Interviewer: The target is a colicin immunity protein, with this sequence: MNKMNNKMLLVIREILQSRSSNNLHLVKCLSEGSCTKNEYKELMNLVAIELCDKGFDDTSEPTSYGLELEKIIDQLNHLIWQ

The starting binder is a nanobody, with this sequence: EVQLVESGGGLVQPGGSLRLSCAASGVTGRSDAFGWFRQAPGKGREFVATHSSFGTSDRTNYADSVKGRFTISRDNAGNSVYLQMNSLRAEDTAVYYCLFLLYDSGSGGTIYGYWGQGTQVTVSS

Computed backbone of the complex, before any changes:
Amino acid sequence: MNKMNNKMLLVIREILQSRSSNNLHLVKCLSEGSCTKNEYKELMNLVAIELCDKGFDDTSEPTSYGLELEKIIDQLNHLIWQ
Amino acid sequence: EVQLVESGGGLVQPGGSLRLSCAASGVTGRSDAFGWFRQAPGKGREFVATHSSFGTSDRTNYADSVKGRFTISRDNAGNSVYLQMNSLRAEDTAVYYCLFLLYDSGSGGTIYGYWGQGTQVTVSS
């Protein structure tokens, strides 16, 4: 069973707090690896929005935050396909 | 190869409207998102709007400065995204850039980011 590390969980919690606070309950299923496929896809959608919004610098390169968001998207995709 | 072409910029009076387009070619219909950004002279590039199709249903997001005035939308084929800009102000004067994010699970889950060349929007009386 794949699961998120604590750093990734904290990042996702902050994204949920700012963009979709009514979905904060998803942090629990994410920490347990027990979200549904649709729940993982919703989290991917919110992280993709955050990546577009805050993940790039003025030279169009990913920031270190942007690179972490990309890793989170990849991990969510693995959880969907397992 | 994915290529992005922006269009629809121009000169408009305050209170006017413009519609920007961003067309992506070479896309295979994977999980993706489009973003609009803008850069005024002498300033950093700032986020304007995002349309994401990474989830089960699409999500949009807007910078506070454009909420209620700008609307991002996507055509039925999904290859183009639009930014409808209403109630334009002098502060909206900028070069507007399109960003396309593509997730490709086939090569170990790589996110590809593609940027357009930009289209000028000028709001002046």

Where do they meet?

Designer: The binder's CDR2 loop lies along a target helix carrying Glu42, Asn45, Ile49 and Cys52. CDR3 reaches target Phe56 and a helical stretch from Glu70 to Asn77, while framework residues meet the region from Cys52 to Ser60. Numbering is sequential along each chain, not by an antibody scheme. All structures and binding effects here are computed, not measured.

Interviewer: What does binder Gly55→Asp do? The glycine's backbone hydrogen-bonds to target Asn45.

Designer: Predicted binding is weaker, so the starting design remains our reference, the best design so far, on which each variant is built. The variant has no reliable placement on the target. This part of CDR2 may need glycine's small size or backbone freedom.

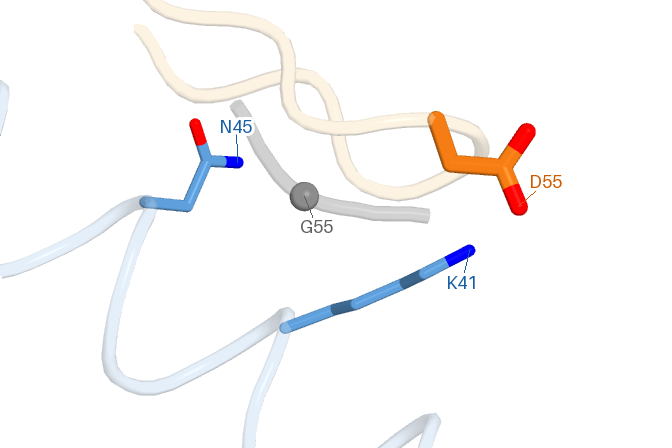
Gly55→Asp laid onto the reference pose, with the old residue gray, the new one orange and target Lys41 and Asn45 blue. These views use one predicted model apiece and draw its polar contacts as dashes; only those that persist from model to model count as bonds in the text.

Interviewer: And binder Thr50→Trp with Tyr103→His? Thr50 rests against target Ile49 and Cys52, while Tyr103 touches Ile73 and hydrogen-bonds to Asp74 and Asn77.

Designer: The predicted effect is strongly negative, with no dependable pose. Tryptophan may be too bulky against the helix, and histidine may fall short of tyrosine's partners, but their effects can't be separated.

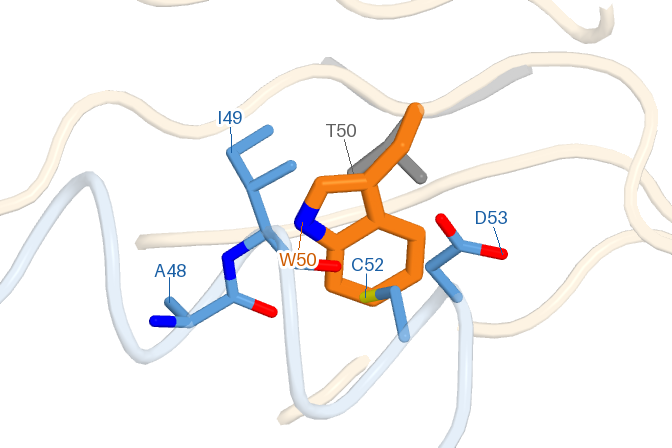
Thr50→Trp laid onto the reference pose beside target Ile49, Cys52 and Asp53.

Interviewer: Binder Ser52 hydrogen-bonds to target Asn45 and touches Ile49, and Phe54 covers target Met44, Asn45 and Ala48. What about Ser52→Ala with Phe54→Leu?

Designer: That pair weakens predicted binding and leaves the pose uncertain. Alanine lacks the hydroxyl and leucine lacks the broad aromatic face, so either loss could be responsible.

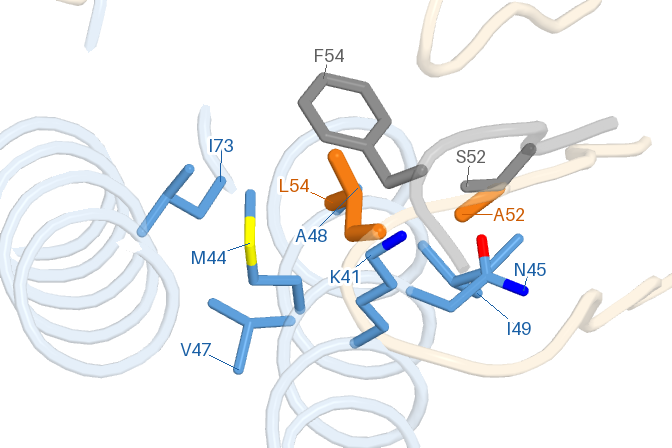
Ser52→Ala and Phe54→Leu laid onto the reference pose near target Met44, Asn45, Ala48 and Ile49.

Interviewer: Suppose the only mutation is Ser52→Leu, at that same spot by target Asn45 and Ile49.

Designer: Predicted binding is weaker. There is no trustworthy pose to inspect, but the position lies close to the helix, and I suspect a branched leucine needs more room than it offers.

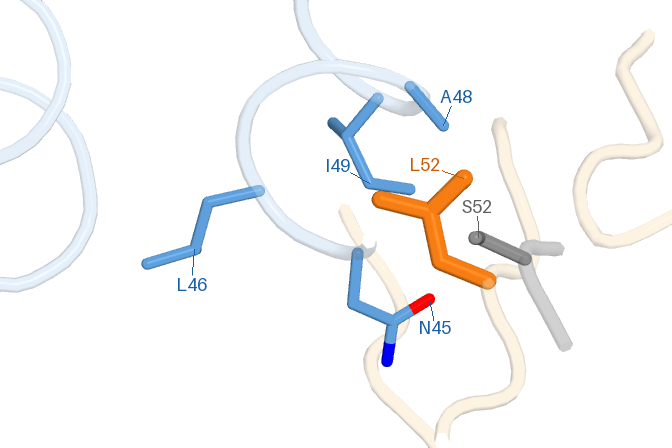
Ser52→Leu laid onto the reference pose beside target Asn45 and Ile49.

Interviewer: In CDR3, Gly109 only grazes target Asp74, and Thr110 has no steady partner. What comes of Gly109→Tyr with Thr110→Lys?

Designer: Predicted binding is much stronger, and this variant becomes the reference. Both new residues merely brush Asp74, so their contacts explain little. Lysine may be drawn to this acidic part of the target without forming a fixed salt bridge. Elsewhere, binder Thr50 and Arg59 gain hydrogen bonds to target Asp53 and Ser20, respectively.

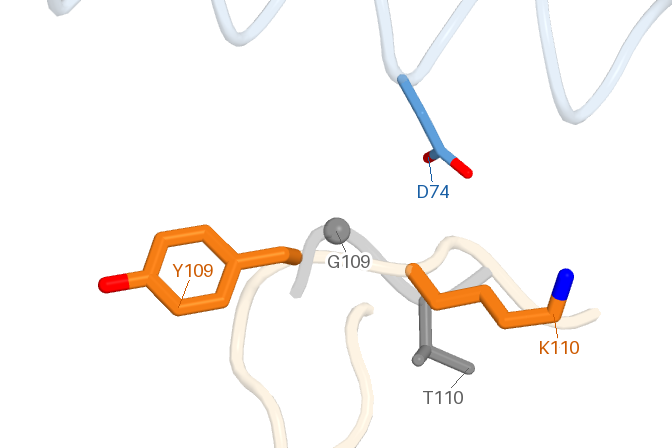
Gly109→Tyr and Thr110→Lys with target Asp74.

Interviewer: Binder Gly113 makes only glancing contact with target Phe56 and Glu70. How does Gly113→Arg fare?

Designer: The predicted effect is positive, and Arg113 joins the reference. It lies against target Phe56 and Pro62 and forms a salt bridge with Glu70. Arginine probably suits the spot because its long stem can cover nonpolar rings while its charged tip reaches the carboxylate.

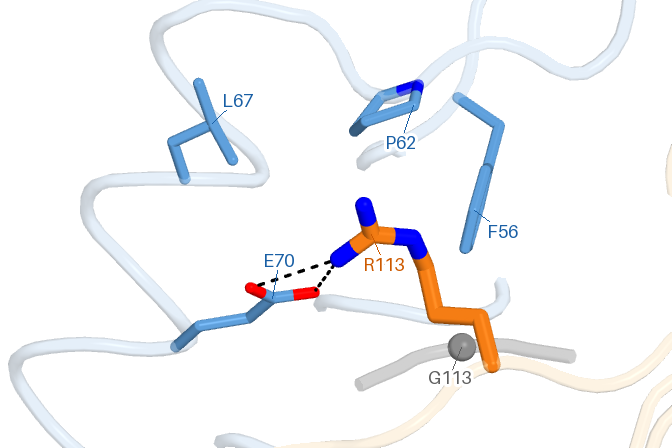
Gly113→Arg among target Phe56, Pro62, Leu67 and Glu70.

Interviewer: Take binder Gly55→Phe with Leu99→Ile. Gly55 has its backbone bond to target Asn45, and Leu99 touches target Phe56.

Designer: Predicted binding is much weaker. Phe55 reaches target Lys41, Met44, Ile80 and Trp81, and Ile99 still touches Phe56, but binder Arg45 loses its backbone bond to target Asp58. The added ring may shift how the nanobody sits, though the isoleucine could contribute too.

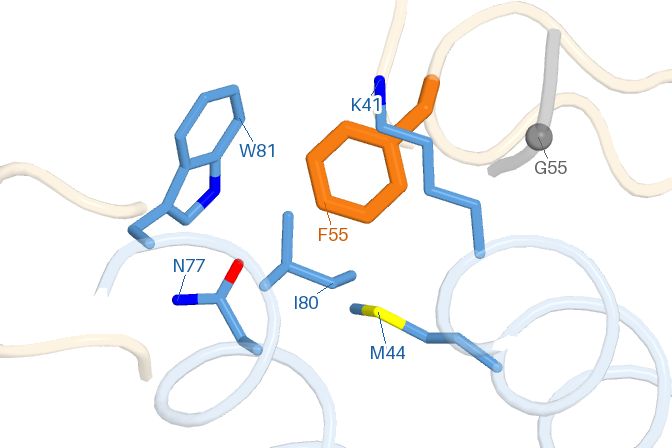
Gly55→Phe near target Lys41, Met44, Ile80 and Trp81, with the old binder laid onto the new pose.

Interviewer: What about binder Thr56→Trp with Arg113→Met? Thr56 touches target Asn38 and Lys41, and Arg113 spans Phe56, Pro62 and Glu70.

Designer: The pair has a large negative predicted effect. Trp56 lies against target Asn38, Glu39 and Glu42. Met113 keeps the Phe56 and Pro62 contacts but cannot form the salt bridge. Losing that charge is a plausible cost, as is placing a large ring against acidic side chains.

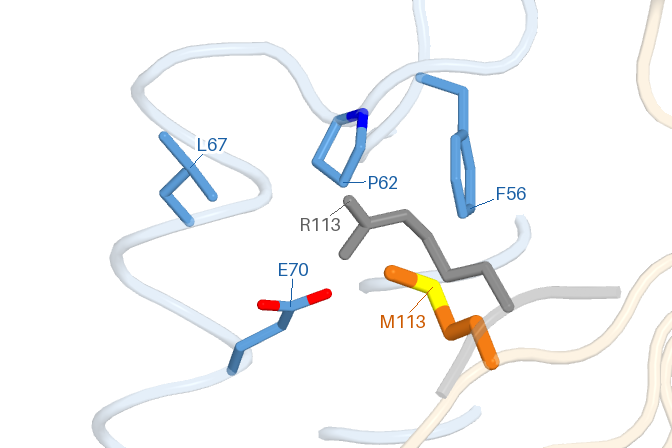
Arg113→Met with target Phe56, Pro62 and Glu70.

Interviewer: Within CDR2, consider Ser53→Thr, Gly55→Arg and Thr56→Asn. Ser53 skims target Asn45, Gly55 bonds to it, and Thr56 meets Asn38 and Lys41.

Designer: Predicted binding comes out far weaker. Thr53 still skims Asn45, Asn56 has no steady partner, and Arg55 sits against target Lys41. Repulsion between those positive charges may add to the cost of replacing glycine.

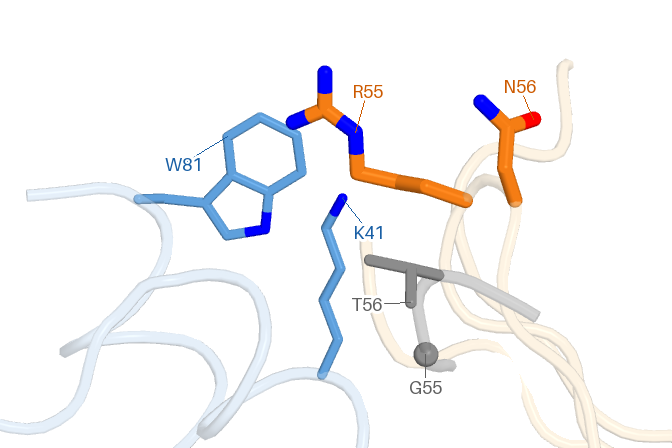
Gly55→Arg and Thr56→Asn near target Lys41 and Trp81, with the old binder laid onto the new pose.

Interviewer: And Ser105→Thr, Ile111→His and Arg113→Tyr in CDR3? Ser105 has no stable contact, Ile111 touches target Glu70 and Ile73, and Arg113 pairs with Glu70.

Designer: The predicted effect is negative. Thr105 reaches target Trp81 and His111 adds hydrogen bonds to Asp74, but Tyr113 retains only Phe56. Binder Leu101 also leaves target Leu51 and Cys52. The new contacts apparently don't repay the lost salt bridge and packing.

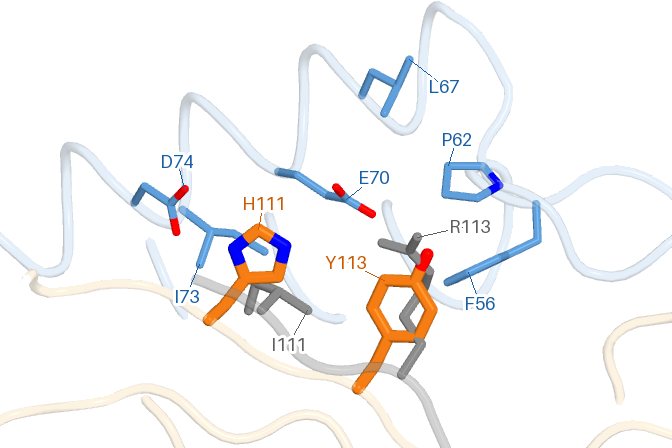
Ile111→His and Arg113→Tyr with target Phe56, Glu70, Ile73 and Asp74.

Interviewer: Binder Arg59 forms a salt bridge with target Glu42 and lies along Asn45, Leu46 and Ile49. What if Arg59→Phe accompanies Tyr103→His and Arg113→Met, replacing the partners of target Asp74 and Glu70 as well?

Designer: Predicted binding is much weaker, and no credible pose emerges. Removing two positive residues that face glutamates could be costly, but I can't exclude the histidine as a cause.

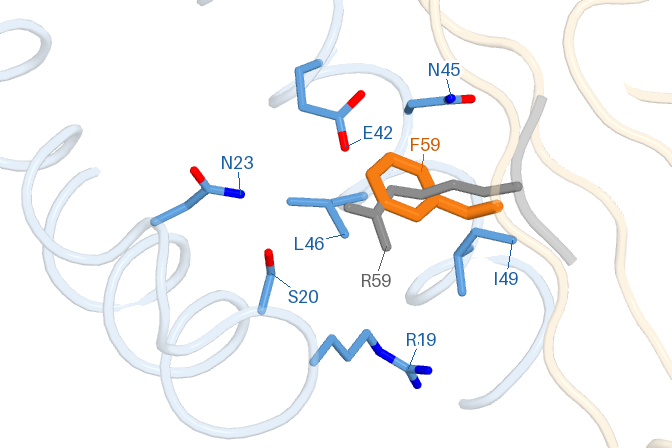
Arg59→Phe laid onto the reference pose near target Glu42, Asn45, Leu46 and Ile49.

Interviewer: How about binder Gly55→His with Leu101→Met? The glycine bonds to target Asn45, and the leucine covers Leu51 and Cys52.

Designer: The predicted effect is strongly negative. Met101 keeps leucine's partners, while His55 contacts target Lys41, Met44, Ile80 and Trp81 and hydrogen-bonds to Asn77. Its binder neighbours Phe54 and Thr56 lose packing against Asn45 and Asn38, suggesting that a side chain at 55 disturbs the loop, though neither mutation is isolated.

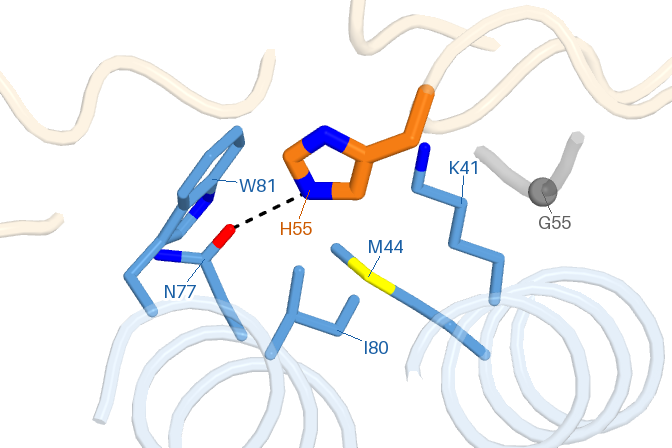
Gly55→His near target Lys41, Met44, Asn77 and Trp81, with the old binder laid onto the new pose.

Interviewer: Another variant combines binder Thr50→Lys, Phe54→Tyr and Asp58→Pro. Thr50 touches target Ile49 and Cys52, Phe54 touches Met44, Asn45, Ala48 and Ile73, and Asp58 hardly reaches Asn45.

Designer: Predicted binding is far weaker, with the pose unresolved. Lysine may put a charge against a nonpolar patch, tyrosine's hydroxyl may not fit, and proline restricts the backbone. Any of these could matter.

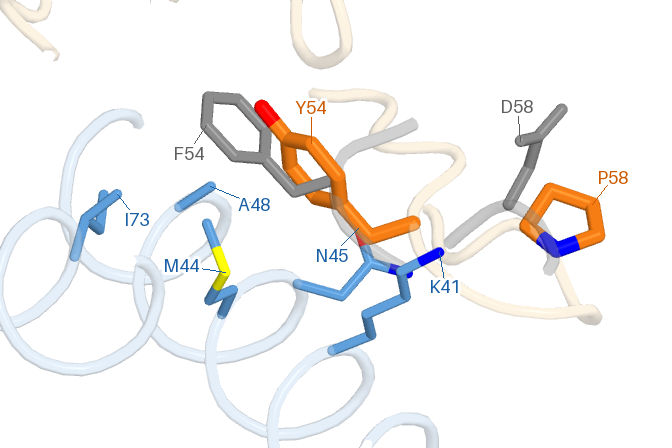
Phe54→Tyr and Asp58→Pro laid onto the reference pose near target Met44, Asn45, Ala48 and Ile73.

Interviewer: What about binder Thr50→Ser, Arg59→Lys and Tyr103→Ser? These replace the residue over target Ile49 and Cys52, the partner of Glu42, and the ring bonding to Asp74 and Asn77.

Designer: Predicted binding is about the same, so the reference stays. Ser50 keeps Cys52, Lys59 keeps the salt bridge and helix contacts, and Ser103 still hydrogen-bonds to Asn77. Preserving small size, positive charge and a hydroxyl, respectively, may be enough, although gains and losses could also cancel.

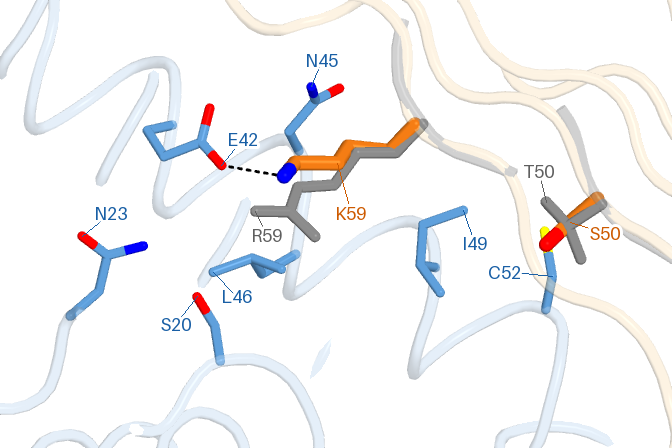
Thr50→Ser and Arg59→Lys with target Glu42, Ile49 and Cys52.

Interviewer: Consider binder Gly55→Asp, Leu99→Phe and Tyr103→Phe. In the reference, Gly55 bonds to target Asn45, Leu99 touches Phe56, and Tyr103 bonds to Asp74 and Asn77.

Designer: Together they make predicted binding much weaker. Asp55 forms a salt bridge with target Lys41 and Phe99 touches Cys52 and Phe56, but Phe103 keeps only Ile73. The missing hydroxyl may matter. Also, acidic, basic and aromatic residues at 55 all appear in variants with weaker predicted binding, which points to a need for glycine itself.

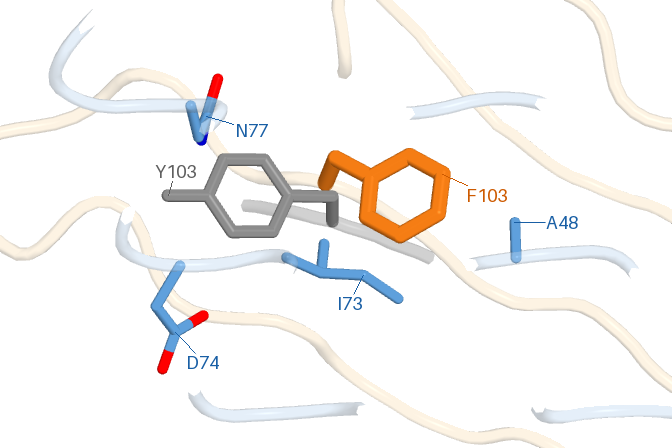
Tyr103→Phe with target Ile73, Asp74 and Asn77.

Interviewer: In the current reference, binder Tyr109 rests against target Asp74 and His78. What does reverting it with Tyr109→Gly do?

Designer: The predicted effect is roughly neutral, and the reference is retained. Glycine only brushes Asp74, so the ring's contacts seem dispensable. That suggests Lys110 supplies most of the earlier gain from the pair.

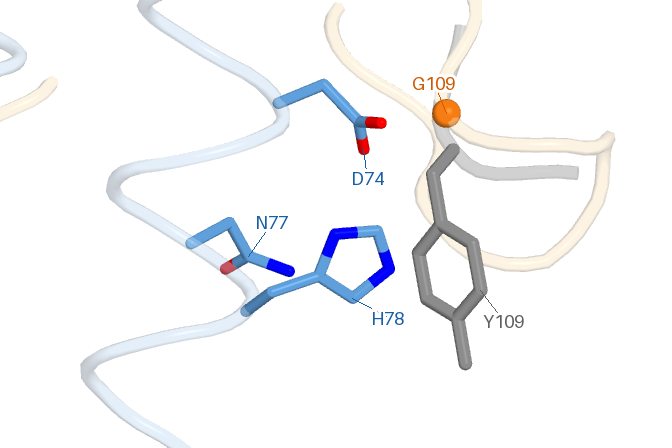
Tyr109→Gly with target Asp74, Asn77 and His78.

Interviewer: And Tyr109→Ile at that position, together with Ser53→Met, where the binder's serine skims target Asn45?

Designer: Predicted binding is essentially unchanged, and neither is kept. Met53 hydrogen-bonds to Asn45 through its backbone, while Ile109 lightly touches Asp74 and Asn77. Neither side chain appears to carry much of the interface.

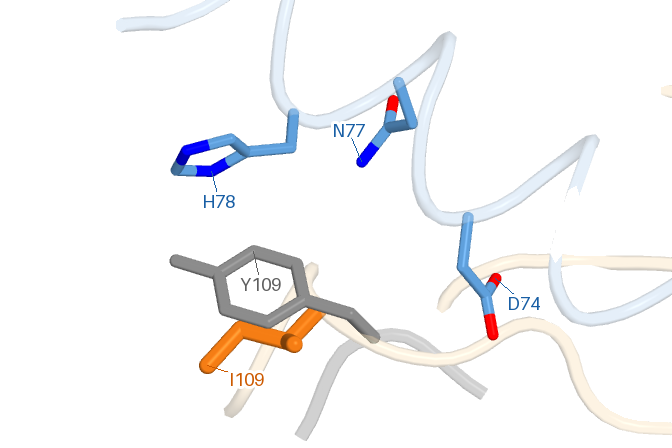
Tyr109→Ile with target Asp74, Asn77 and His78.

Interviewer: What of binder Ser52→Ala, Tyr109→Gly and Tyr112→His? Ser52 bonds to target Asn45 and touches Ile49, Tyr109 meets Asp74 and His78, and Tyr112 has no steady contact.

Designer: Predicted binding is stronger, and all three enter the reference. Ala52 fits against Asn45 and Ile49, Gly109 grazes Asp74, and His112 has no steady partner. Binder Ser53 gains a backbone bond to Asn45 as Gly55 loses its own, and Ile111 gains one to Asp74. The loops may settle more favorably, but no single mutation can take the credit. Alanine's acceptance here makes Phe54→Leu the likelier cost in their earlier pairing.

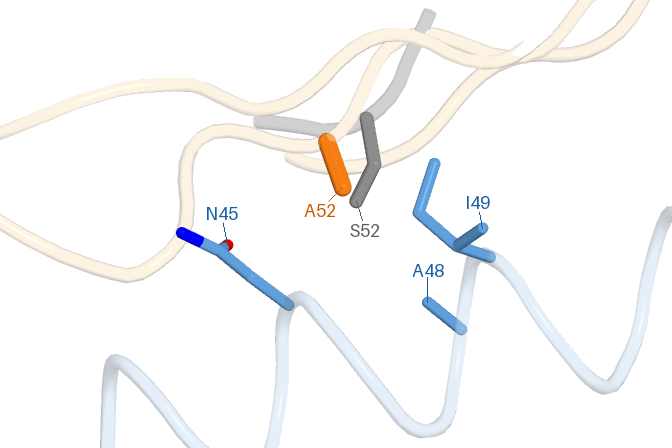
Ser52→Ala with target Asn45, Ala48 and Ile49.

Interviewer: From there, what about binder Arg59→Ser with Gly109→Phe? Arg59 bonds to target Ser20, pairs with Glu42 and lies along Asn45, Leu46 and Ile49, while Gly109 grazes Asp74.

Designer: Predicted binding is about level, so the reference stands. Ser59 keeps only Ile49, and Phe109 reaches target Trp81. Either the Glu42 salt bridge matters less than it appears to, or the new aromatic contact offsets its loss.

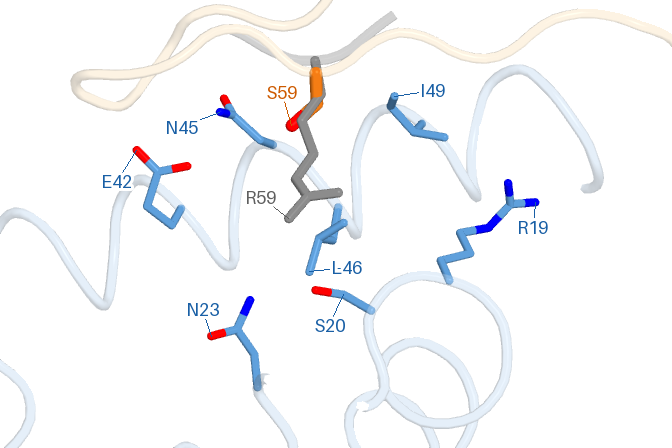
Arg59→Ser with target Ser20, Glu42, Asn45 and Ile49.

Interviewer: Which design is best overall?

Designer: The one carrying Ser52→Ala, Thr110→Lys, Tyr112→His and Gly113→Arg, with position 109 back to glycine. Its modelled interface is confident, and its predicted binding is much stronger than the starting design's. Its sequence is: EVQLVESGGGLVQPGGSLRLSCAASGVTGRSDAFGWFRQAPGKGREFVATHASFGTSDRTNYADSVKGRFTISRDNAGNSVYLQMNSLRAEDTAVYYCLFLLYDSGSGGKIHRYWGQGTQVTVSS

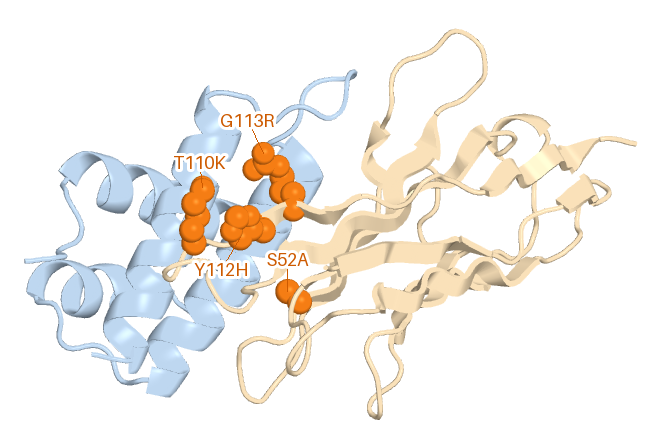
The final complex, with the target pale blue, the binder pale orange and side chains that differ from the start as orange spheres.

Interviewer: So what does this target want from a binder?

Designer: The predictions favor positive charge in CDR3 near target Glu70 and Asp74. Binder Arg113 is the clearest case, combining a salt bridge with packing against target Phe56 and Pro62. The support for Lys110 is indirect.

Along the target helix from Asn45 to Cys52, they favor a close-fitting CDR2, with small residues at 50 and 52, glycine at 55 and probably phenylalanine at 54. Binder Phe37, Phe47, Leu99, Leu101 and Trp115 provide nonpolar cover for target Leu51, Cys52 and Phe56, though their individual contributions are untested. A hydroxyl at binder 103 seems to suit target Asp74 and Asn77. Position 109 is permissive, and 59 accepts lysine or serine in the combinations seen.

The predictions argue against bulk at binder 52 and probably 50, replacing Gly55, and giving up the charge at 113, even when the variant makes new contacts elsewhere.